# A helical minibinder against a cupin strand surface

The site on this target, an (S)-ureidoglycine aminohydrolase cupin domain-containing protein, posed a problem of mixed chemistry. Its strands displayed aliphatic, aromatic and methionine side chains, while neighbouring loops carried an asparagine, a glutamate and a lysine. A binder had to cover the nonpolar surface while accommodating the polar groups around it. All structures and binding effects described here were computed, not measured in a laboratory.

Target sequence: MGKMVDIILKSFDRPDEIKEFDKGSFEIVRLANMTIGRATYEPGWKWSVDVSPLTGTDFCNVEHLGMVISGSATVAFKDGEIHTLNKGDIFYVPPRPHDSWVVGDKEYVSLHFLGADEYAD

Starting minibinder, 66 residues: SKELKQELIRLLIELSRKLQKKGSMTEEQAPSFIAFMLGLIESEINDDEDAEKFIKNLEKVIKQVN

Folding the sequences together gives this model.
């Protein structure tokens, strides 16, 4: 008897989870063997102000791998190293203490392929 | 071009292998990750200049994964 693979249809309009905070949200969609996150941040968003209250930590420590779809953001490591992520960038953020904030007056959107399940925990 | 697409695939395979070695990705997850990333990258490419930017970007990312 053959095994039939059912279609899996998911949309960020109806995510499996959503984490909401001031000036933004992080949505999670789970497929068979992959979790994809979508970050949507308004201008003025800053992790250490807007997300920190949910996690109870001063810095994010999550490993990230993703791509910026819209807008720009800065990632700042605790040791002072700073990087700007722009539309179209594939980024890898190691699991080291970091802060982040939206740059400019445009909404920031990114897709996340690592760290989505752990975001804002 | 065909040559640039083949290079993108090679780099994505290399990245997935490094992520597997450090425990950030399972062997089962790698094909889906590669296919999804390639599709997303290709949707952002209009010309070979765009493709070359993604190649350089991926080379940098691979070096940063430890």
């Amino acid at each position: 008897m053959g095994k039939m693979v059912d279609i899996i249809l998911k949309s960020f309009d109806r995510p499996d989870e959503i984490k909401e905070f001031d000036k933004g949200s992080f949505e999670i969609v789970r497929l068979a063997n992959m979790t994809i996150g979508r970050a949507t941040y308004e201008p003025g968003w800053k992790w250490s102000v807007d997300v920190s209250p949910l996690t109870g930590t001063d810095f994010c420590n999550v490993e990230h791998l993703g791509m910026v779809i819209s807008g720009s953001a800065t990632v700042a490591f605790k040791d002072g190293e700073i990087h700007t992520l722009n539309k179209g960038d594939i980024f890898y953020v190691p699991p080291r203490p970091h802060d982040s904030w939206v740059v400019g007056d445009k909404e920031y959107v990114s897709l996340h392929f690592l760290g989505a399940d752990e975001y804002a925990d | 071009s065909k040559e640039l697409k083949q290079e993108l695939i090679r780099l994505l395979i290399e990245l997935s292998r490094k992520l597997q070695k450090k425990g950030s990705m399972t062997e089962e997850q790698a094909p889906s990750f590669i296919a999804f990333m390639l599709g997303l990258i290709e949707s952002e490419i209009n010309d070979d200049e765009d493709a070359e930017k993604f190649i350089k970007n991926l080379e940098k990312v691979i070096k940063q994964v430890n």

Residues below belong to the binder unless marked as the target's. At the start, helix 2 laid Phe33, Phe36, Met37, Leu40 and Ile41 across the strands. Helix 3 gathered Phe54, Asn57, Leu58 and Val61 around target Ile90. Among the polar contacts, Lys22 and Ser24 met target Glu63, the beginning of helix 2 met target Asn33, and Glu44 paired with target Lys87. Each new design was made from, and compared with, the best so far, called the working design.

## The contact faces of helices 2 and 3

As far as predicted binding went, Lys22→Leu + Gln29→Asn + Phe36→Met was severely detrimental. On helix 2, Met36 retained the ring's contacts with target Met34 and Ile36, and Asn29 hydrogen-bonded to the backbone of target Asn33. Uncharged Leu22, however, gave up helix 1's salt bridge to target Glu63, and Glu44's bridge also disappeared. Lost charge pairing may have contributed.

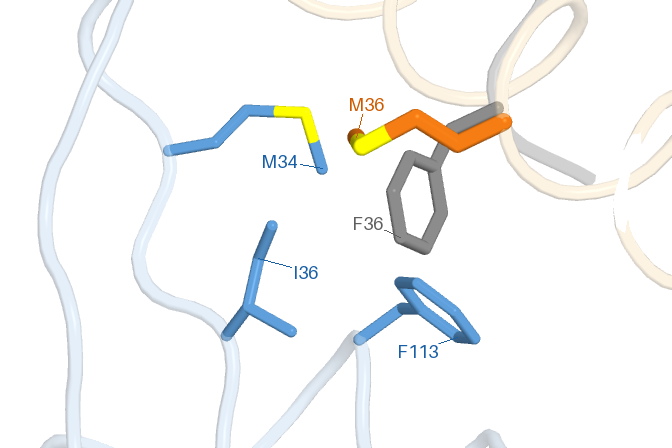
Phe36→Met beside target Met34, Ile36 and Phe113, with the old side chain gray, the new one orange and target residues blue. Each close-up shows one of several predicted models, with close polar atoms joined by dashes; a bond that most other predictions lack is treated as absent in the text.

Given Phe33→Arg + Met37→Ile + Val61→Trp, the model expected greatly diminished binding. No reliable bound arrangement emerged, so new contacts could not be read. A charge where Phe33 had covered target Leu65 and Phe113 was a plausible cause, as was extra bulk beside target Ile90.

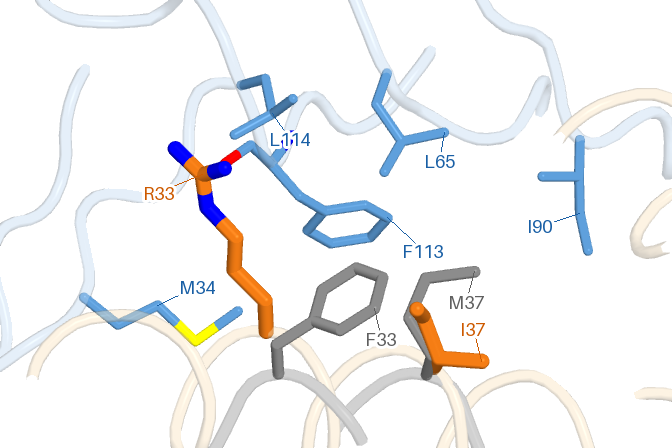
Phe33→Arg + Met37→Ile laid onto the earlier pose, near target Leu65, Ile90 and Phe113.

With Ile41→Met + Val61→Leu + Gln64→Asn in place, the binder was predicted to underperform the working design. Met41 still met target Ile90, Leu61 reached further to target Phe91 and Tyr92, and position 64 stayed marginal. Phe36 lost target Met34, but otherwise the contacts offered little explanation.

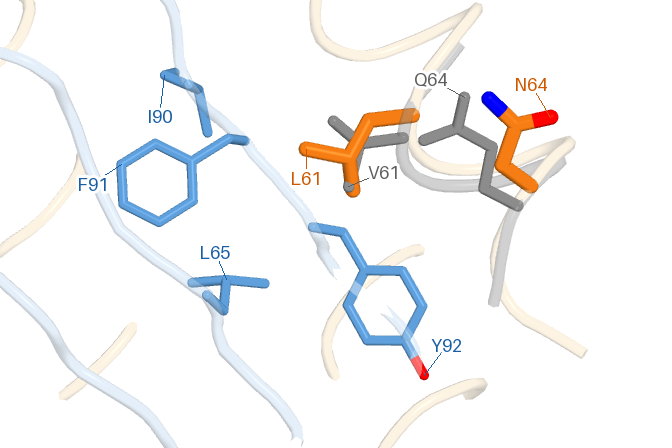
Val61→Leu + Gln64→Asn near target Ile90, Phe91 and Tyr92.

When the binder carried Ser32→Thr + Phe36→Leu + Phe54→Tyr, its computed affinity rose. Thr32 kept the hydrogen bond to target Asn33 and, with its extra methyl group, also touched target Met34. Leu36 held target Ile36 while exchanging target Met34 for Phe113. Tyr54 preserved ring packing against target Met67 and Ile90 and added a hydrogen bond to the backbone of target Gly88, which phenylalanine's side chain could not make. No mutation could be credited alone, and all three entered the working design.

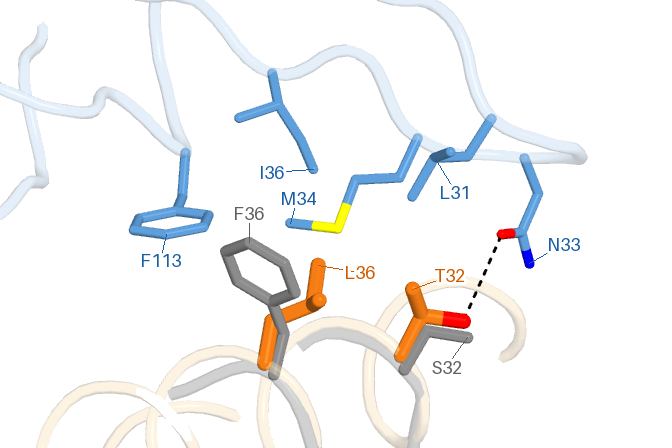
Phe36→Leu + Ser32→Thr among target Asn33, Met34, Ile36 and Phe113.

The modelled interaction of the Gln29→Leu + Met37→Asp + Leu58→Lys variant lost much of its strength against the working design. The binder could not be placed with confidence. Met37 and Leu58 had both rested on target Ile90, where charged replacements would probably have shed water without finding a partner.

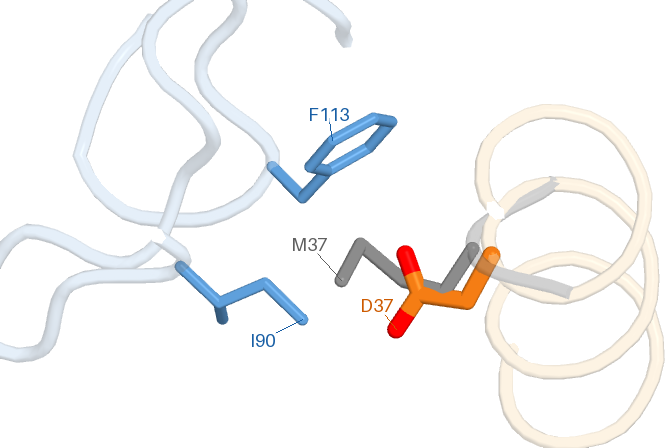
Met37→Asp superimposed on the earlier pose, beside target Ile90 and Phe113.

The thing to know about Ile41→Gln + Val65→Tyr was that it sharply weakened the predicted interaction. Tyr65, in the terminal loop, still contacted target Tyr92. Gln41 only grazed target Ile90, and Tyr54 lost its backbone hydrogen bond, suggesting that an amide was a poor substitute in this nonpolar cluster.

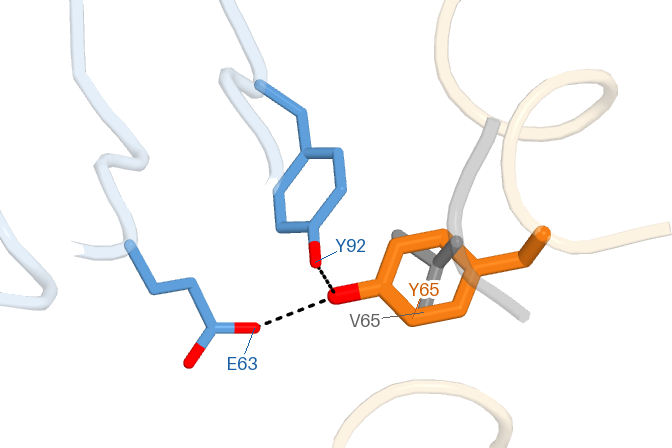
Val65→Tyr near target Glu63 and Tyr92.

## The polar rim and neighbouring aromatics

For computed binding, Glu28→Asp + Leu58→Phe + Val65→Ile was strongly detrimental. Each mutated residue kept its target partner: Asn33, Ile90 and Tyr92, respectively. Elsewhere, Met37 and Ile41 came off target Ile90, and Leu36 shifted from target Phe113 to Leu31. The bulkier Phe58 may have displaced helix 2.

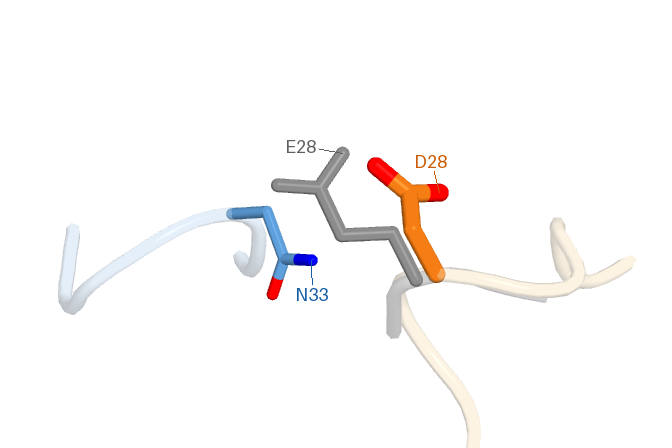
Glu28→Asp beside target Asn33.

Given Met25→Trp + Met37→Leu + Tyr54→Leu, much poorer binding was expected. The loop tryptophan gained packing against target Met34, Leu65 and Phe113, and Leu37 retained methionine's partners. But Leu54 lost target Met67 and the bond to target Gly88, while Leu19, Glu44 and Val61 also lost contacts. The new aromatic surface apparently could not compensate.

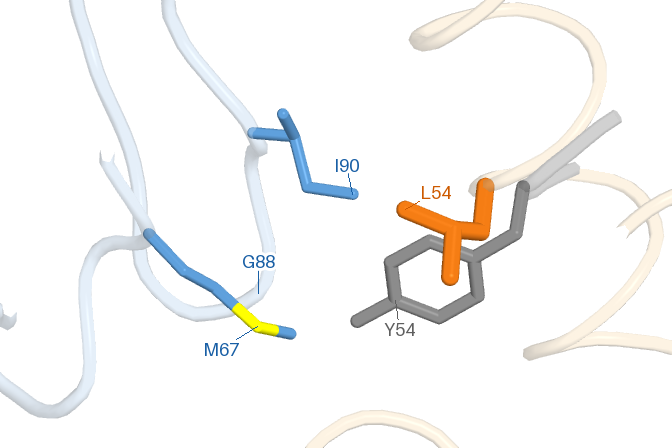
Tyr54→Leu near target Met67, Gly88 and Ile90.

With Glu28→Ile + Thr32→Asp + Tyr54→Gln, the binder fell behind the working design in the prediction. Gln54 still bonded to the backbone of target Gly88 but lacked the ring's packing. Positions 28 and 32 lost their hydrogen bonds to target Asn33, and Asn57 lost its bond to target Ile90, so the cost could have arisen on either helix.

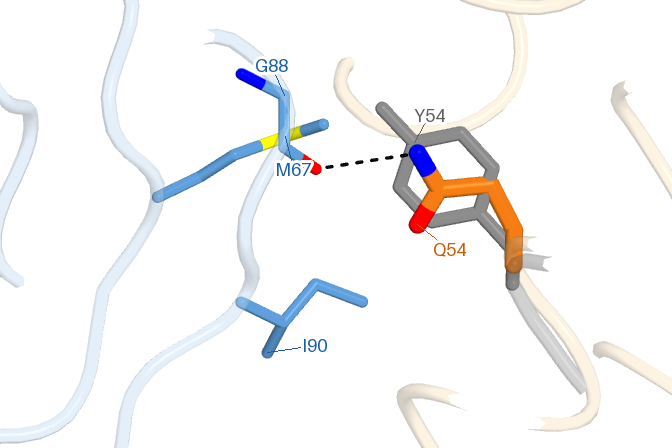
Tyr54→Gln beside target Met67, Gly88 and Ile90.

When the binder carried Ser24→Lys + Phe33→Ile, its predicted affinity fell. Lys24 turned the loop's hydrogen bond with target Glu63 into a salt bridge. Ile33 kept target Met34 but no longer reached target Leu65 or Phe113, and Thr32 lost its hydrogen bond. The ring's broad coverage seemed worth more than the added charge pair.

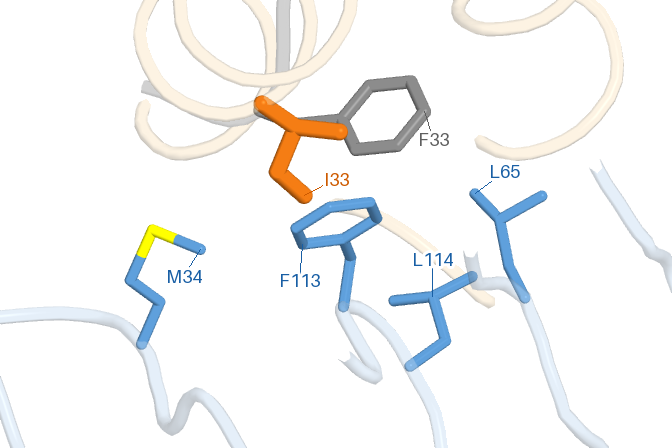
Phe33→Ile among target Met34, Leu65, Phe113 and Leu114.

The computed interaction of the Ser24→Ile + Glu28→Gln variant lost strength against the working design. Ile24 lay against target Glu63 and Leu114 but had no hydroxyl to offer the carboxylate. Gln28 scarcely reached target Asn33, where there had been a backbone hydrogen bond. Either polar loss could have mattered.

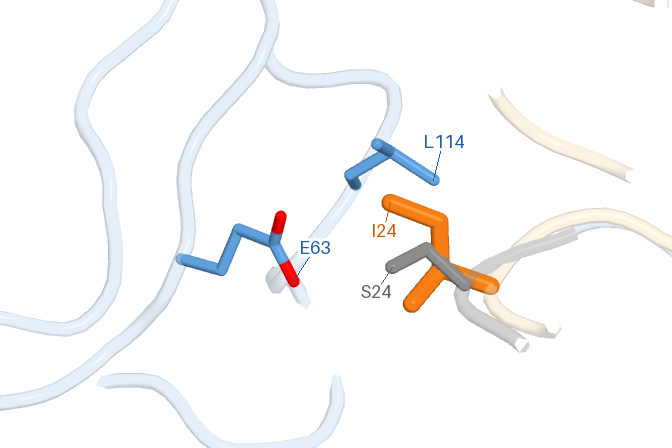
Ser24→Ile beside target Glu63 and Leu114.

The main finding for Phe33→His + Asn57→Trp + Gln64→Met was a far weaker modelled interaction. The contacts did not explain it: His33 kept phenylalanine's partners, Trp57 still bonded to the backbone of target Ile90, and Met64 gained packing against target Tyr92. Burying a polar imidazole among hydrophobic side chains was one possible penalty.

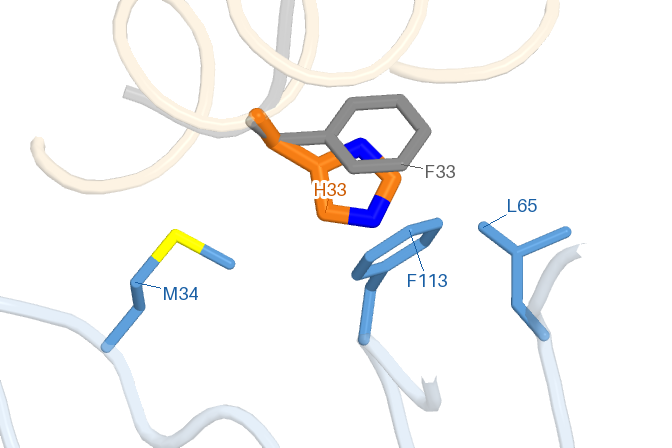
Phe33→His among target Met34, Leu65 and Phe113.

As far as modelled binding went, Tyr54→His + Leu58→Met was detrimental. Met58 stayed on target Ile90. The smaller His54 touched target Gly88 without hydrogen-bonding to it and lost target Met67 and Ile90, while Thr32's hydrogen bond also went. Tyrosine appeared to suit this spot by combining reach, a ring and a hydroxyl.

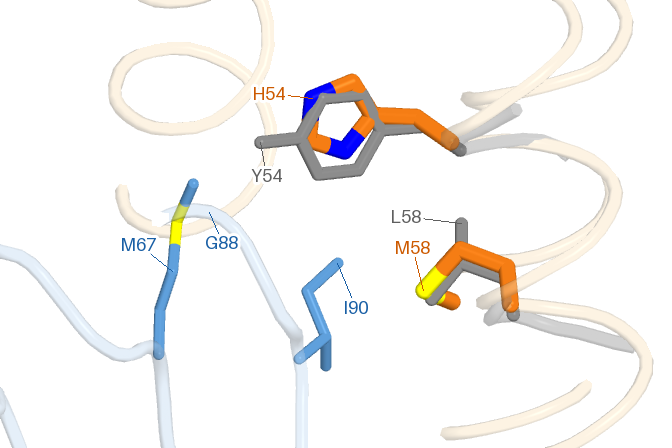
Tyr54→His + Leu58→Met near target Met67, Gly88 and Ile90.

## The hydrophobic centre and its flanks

Given Leu19→Arg + Gln29→Asn + Met37→Ala, the model expected severely diminished binding and found no dependable placement. Arginine brought charge to the helix 1 position that had touched target Leu114. Alanine removed most of the side chain that had spanned target Ile90 and Phe113. Either might have unsettled the interface.

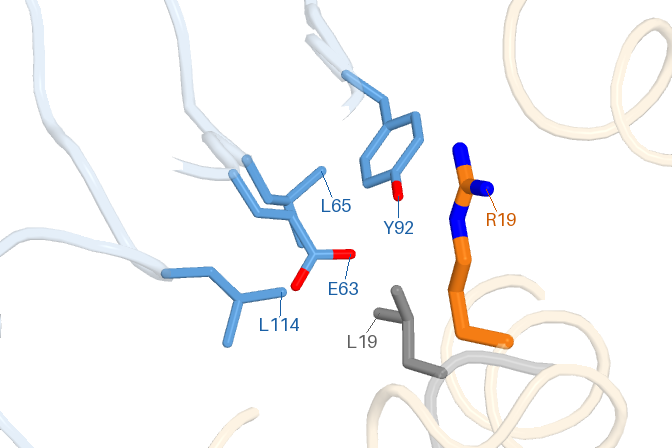
Leu19→Arg overlaid on the earlier pose, near target Glu63, Leu65, Tyr92 and Leu114.

With Gln29→Ser + Lys53→Arg in place, the binder was predicted to outperform the working design. Near the start of helix 2, Ser29 gave up glutamine's packing and backbone hydrogen bond at target Asn33 and settled against target Met34. Position 53, on helix 3, made no lasting target contact before or after. The smaller serine may have fitted more easily, but the contacts did not establish why the pair helped. Both mutations joined the working design.

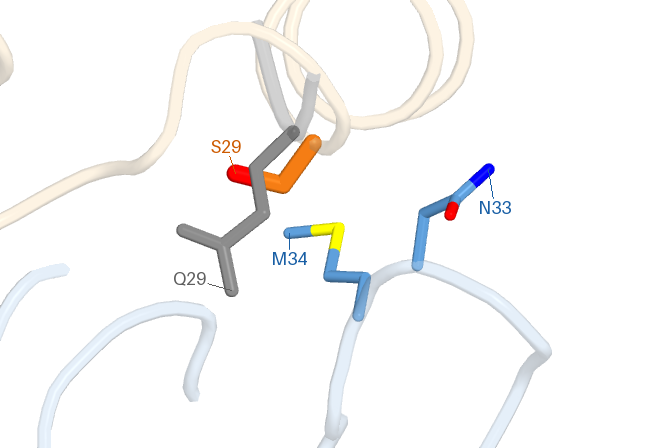
Gln29→Ser beside target Asn33 and Met34.

Once the binder carried Asn57→Pro + Val65→Thr, its expected affinity dropped steeply. Pro57 lost both the packing and the backbone hydrogen bond at target Ile90, Thr65 only brushed target Tyr92, and Glu44's salt bridge disappeared. Proline, which cannot donate a hydrogen bond, may also have distorted helix 3.

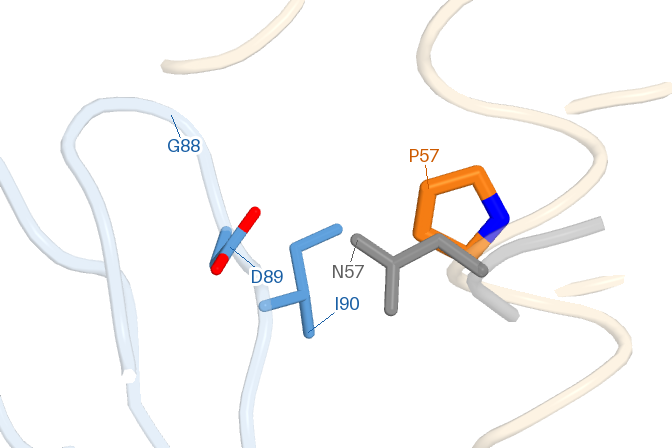
Asn57→Pro near target Gly88, Asp89 and Ile90.

The interaction made by the Lys2→Glu + Met37→Phe + Ile41→Leu variant was computed to be weaker than the working design's. Position 2 stayed out of steady contact. Phe37 added target Met67, but Leu41 made only glancing contact with target Ile90, and Ser29 and Leu36 lost their packing. A rigid ring in place of flexible methionine may have changed how helix 2 sat.

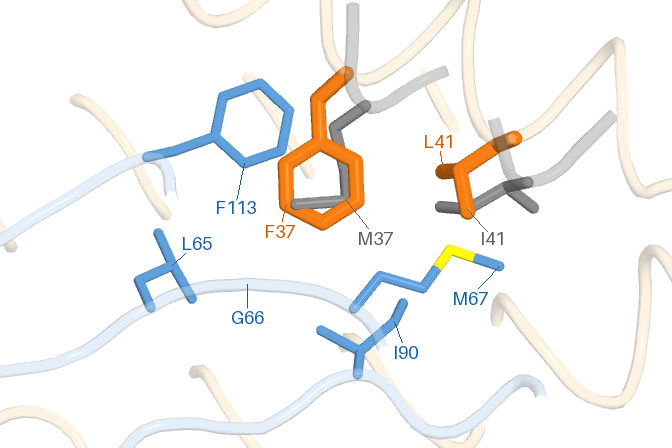
Met37→Phe + Ile41→Leu among target Leu65, Met67, Ile90 and Phe113.

The point to note about Met37→Asp + Leu40→Met + Val65→Met was that it greatly weakened predicted binding. No trustworthy complex was obtained. As in the earlier Asp37 design, a carboxylate facing target Ile90 and Phe113 was the likeliest problem, although neither design isolated it.

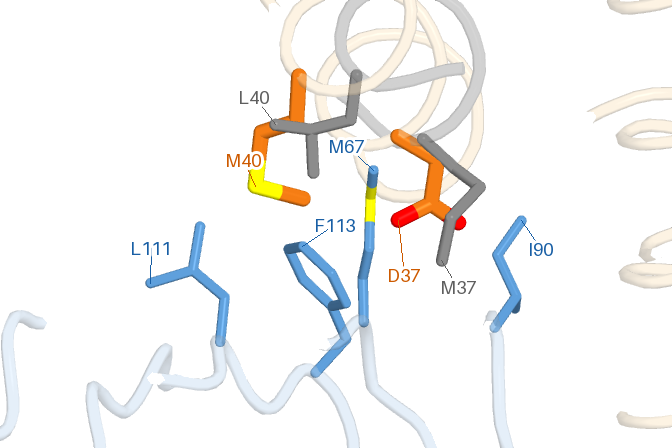
Leu40→Met + Met37→Asp laid onto the earlier pose, near target Met67, Ile90, Leu111 and Phe113.

For predicted binding to the target, Leu40→Phe + Asn57→Gln was detrimental. Gln57 kept the backbone bond to target Ile90 and added a hydrogen bond to target Asp89, though it and Val61 stopped packing against that isoleucine. Phe40 retained target Met67 but lost target Leu111 and Phe113, suggesting that the ring fitted less well than branched leucine.

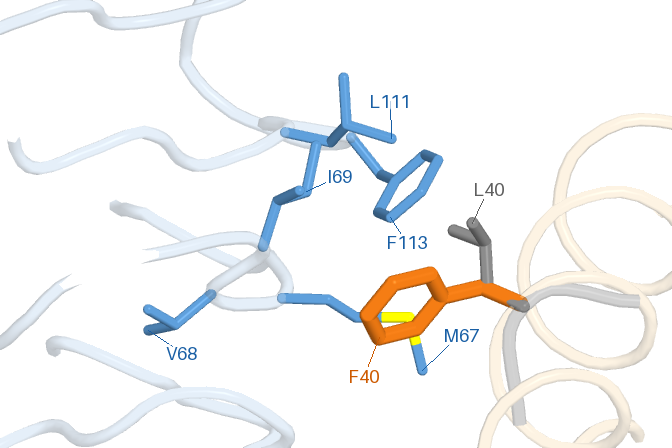
Leu40→Phe near target Met67, Ile69, Leu111 and Phe113.

## The interface as a whole

The best design overall carried Gln29→Ser + Ser32→Thr + Phe36→Leu + Lys53→Arg + Phe54→Tyr. It was predicted to bind better than the start, and its interface was modelled with confidence.

Final sequence: SKELKQELIRLLIELSRKLQKKGSMTEESAPTFIALMLGLIESEINDDEDAERYIKNLEKVIKQVN

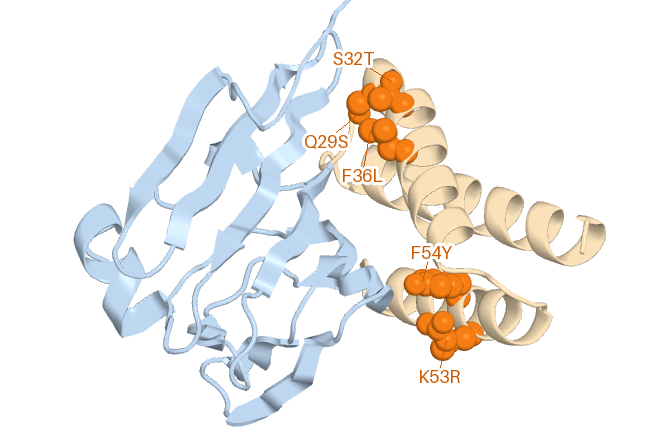
The final complex, with the target pale blue, the binder pale orange and side chains that differ from the start as orange spheres.

The predictions favored a closely fitted hydrophobic face on helix 2. That meant a nonpolar ring at 33 over target Met34, Leu65 and Phe113, flexible methionine at 37 between target Ile90 and Phe113, and leucines at 36 and 40. Aliphatic Ile41, Leu58 and Val61 enclosed target Ile90, while Leu19 and Val65 covered target Leu114 and Tyr92. Small residues at 29 and 32 sat against target Met34, although their benefit was seen only alongside other mutations.

At the rim, the predictions favored tyrosine at 54 and asparagine at 57, which combined packing with hydrogen bonds to the target backbone at Gly88 and Ile90. They also favored keeping Lys22 and Ser24 opposite target Glu63, and Glu44 opposite target Lys87. Designs fared worse when they put charged or polar groups on the hydrophobic centre, shrank residue 33, 37 or 54, or placed proline in helix 3. Those with new rings at 37, 40 or 58 also declined, suggesting that this surface rewarded fit more than bulk.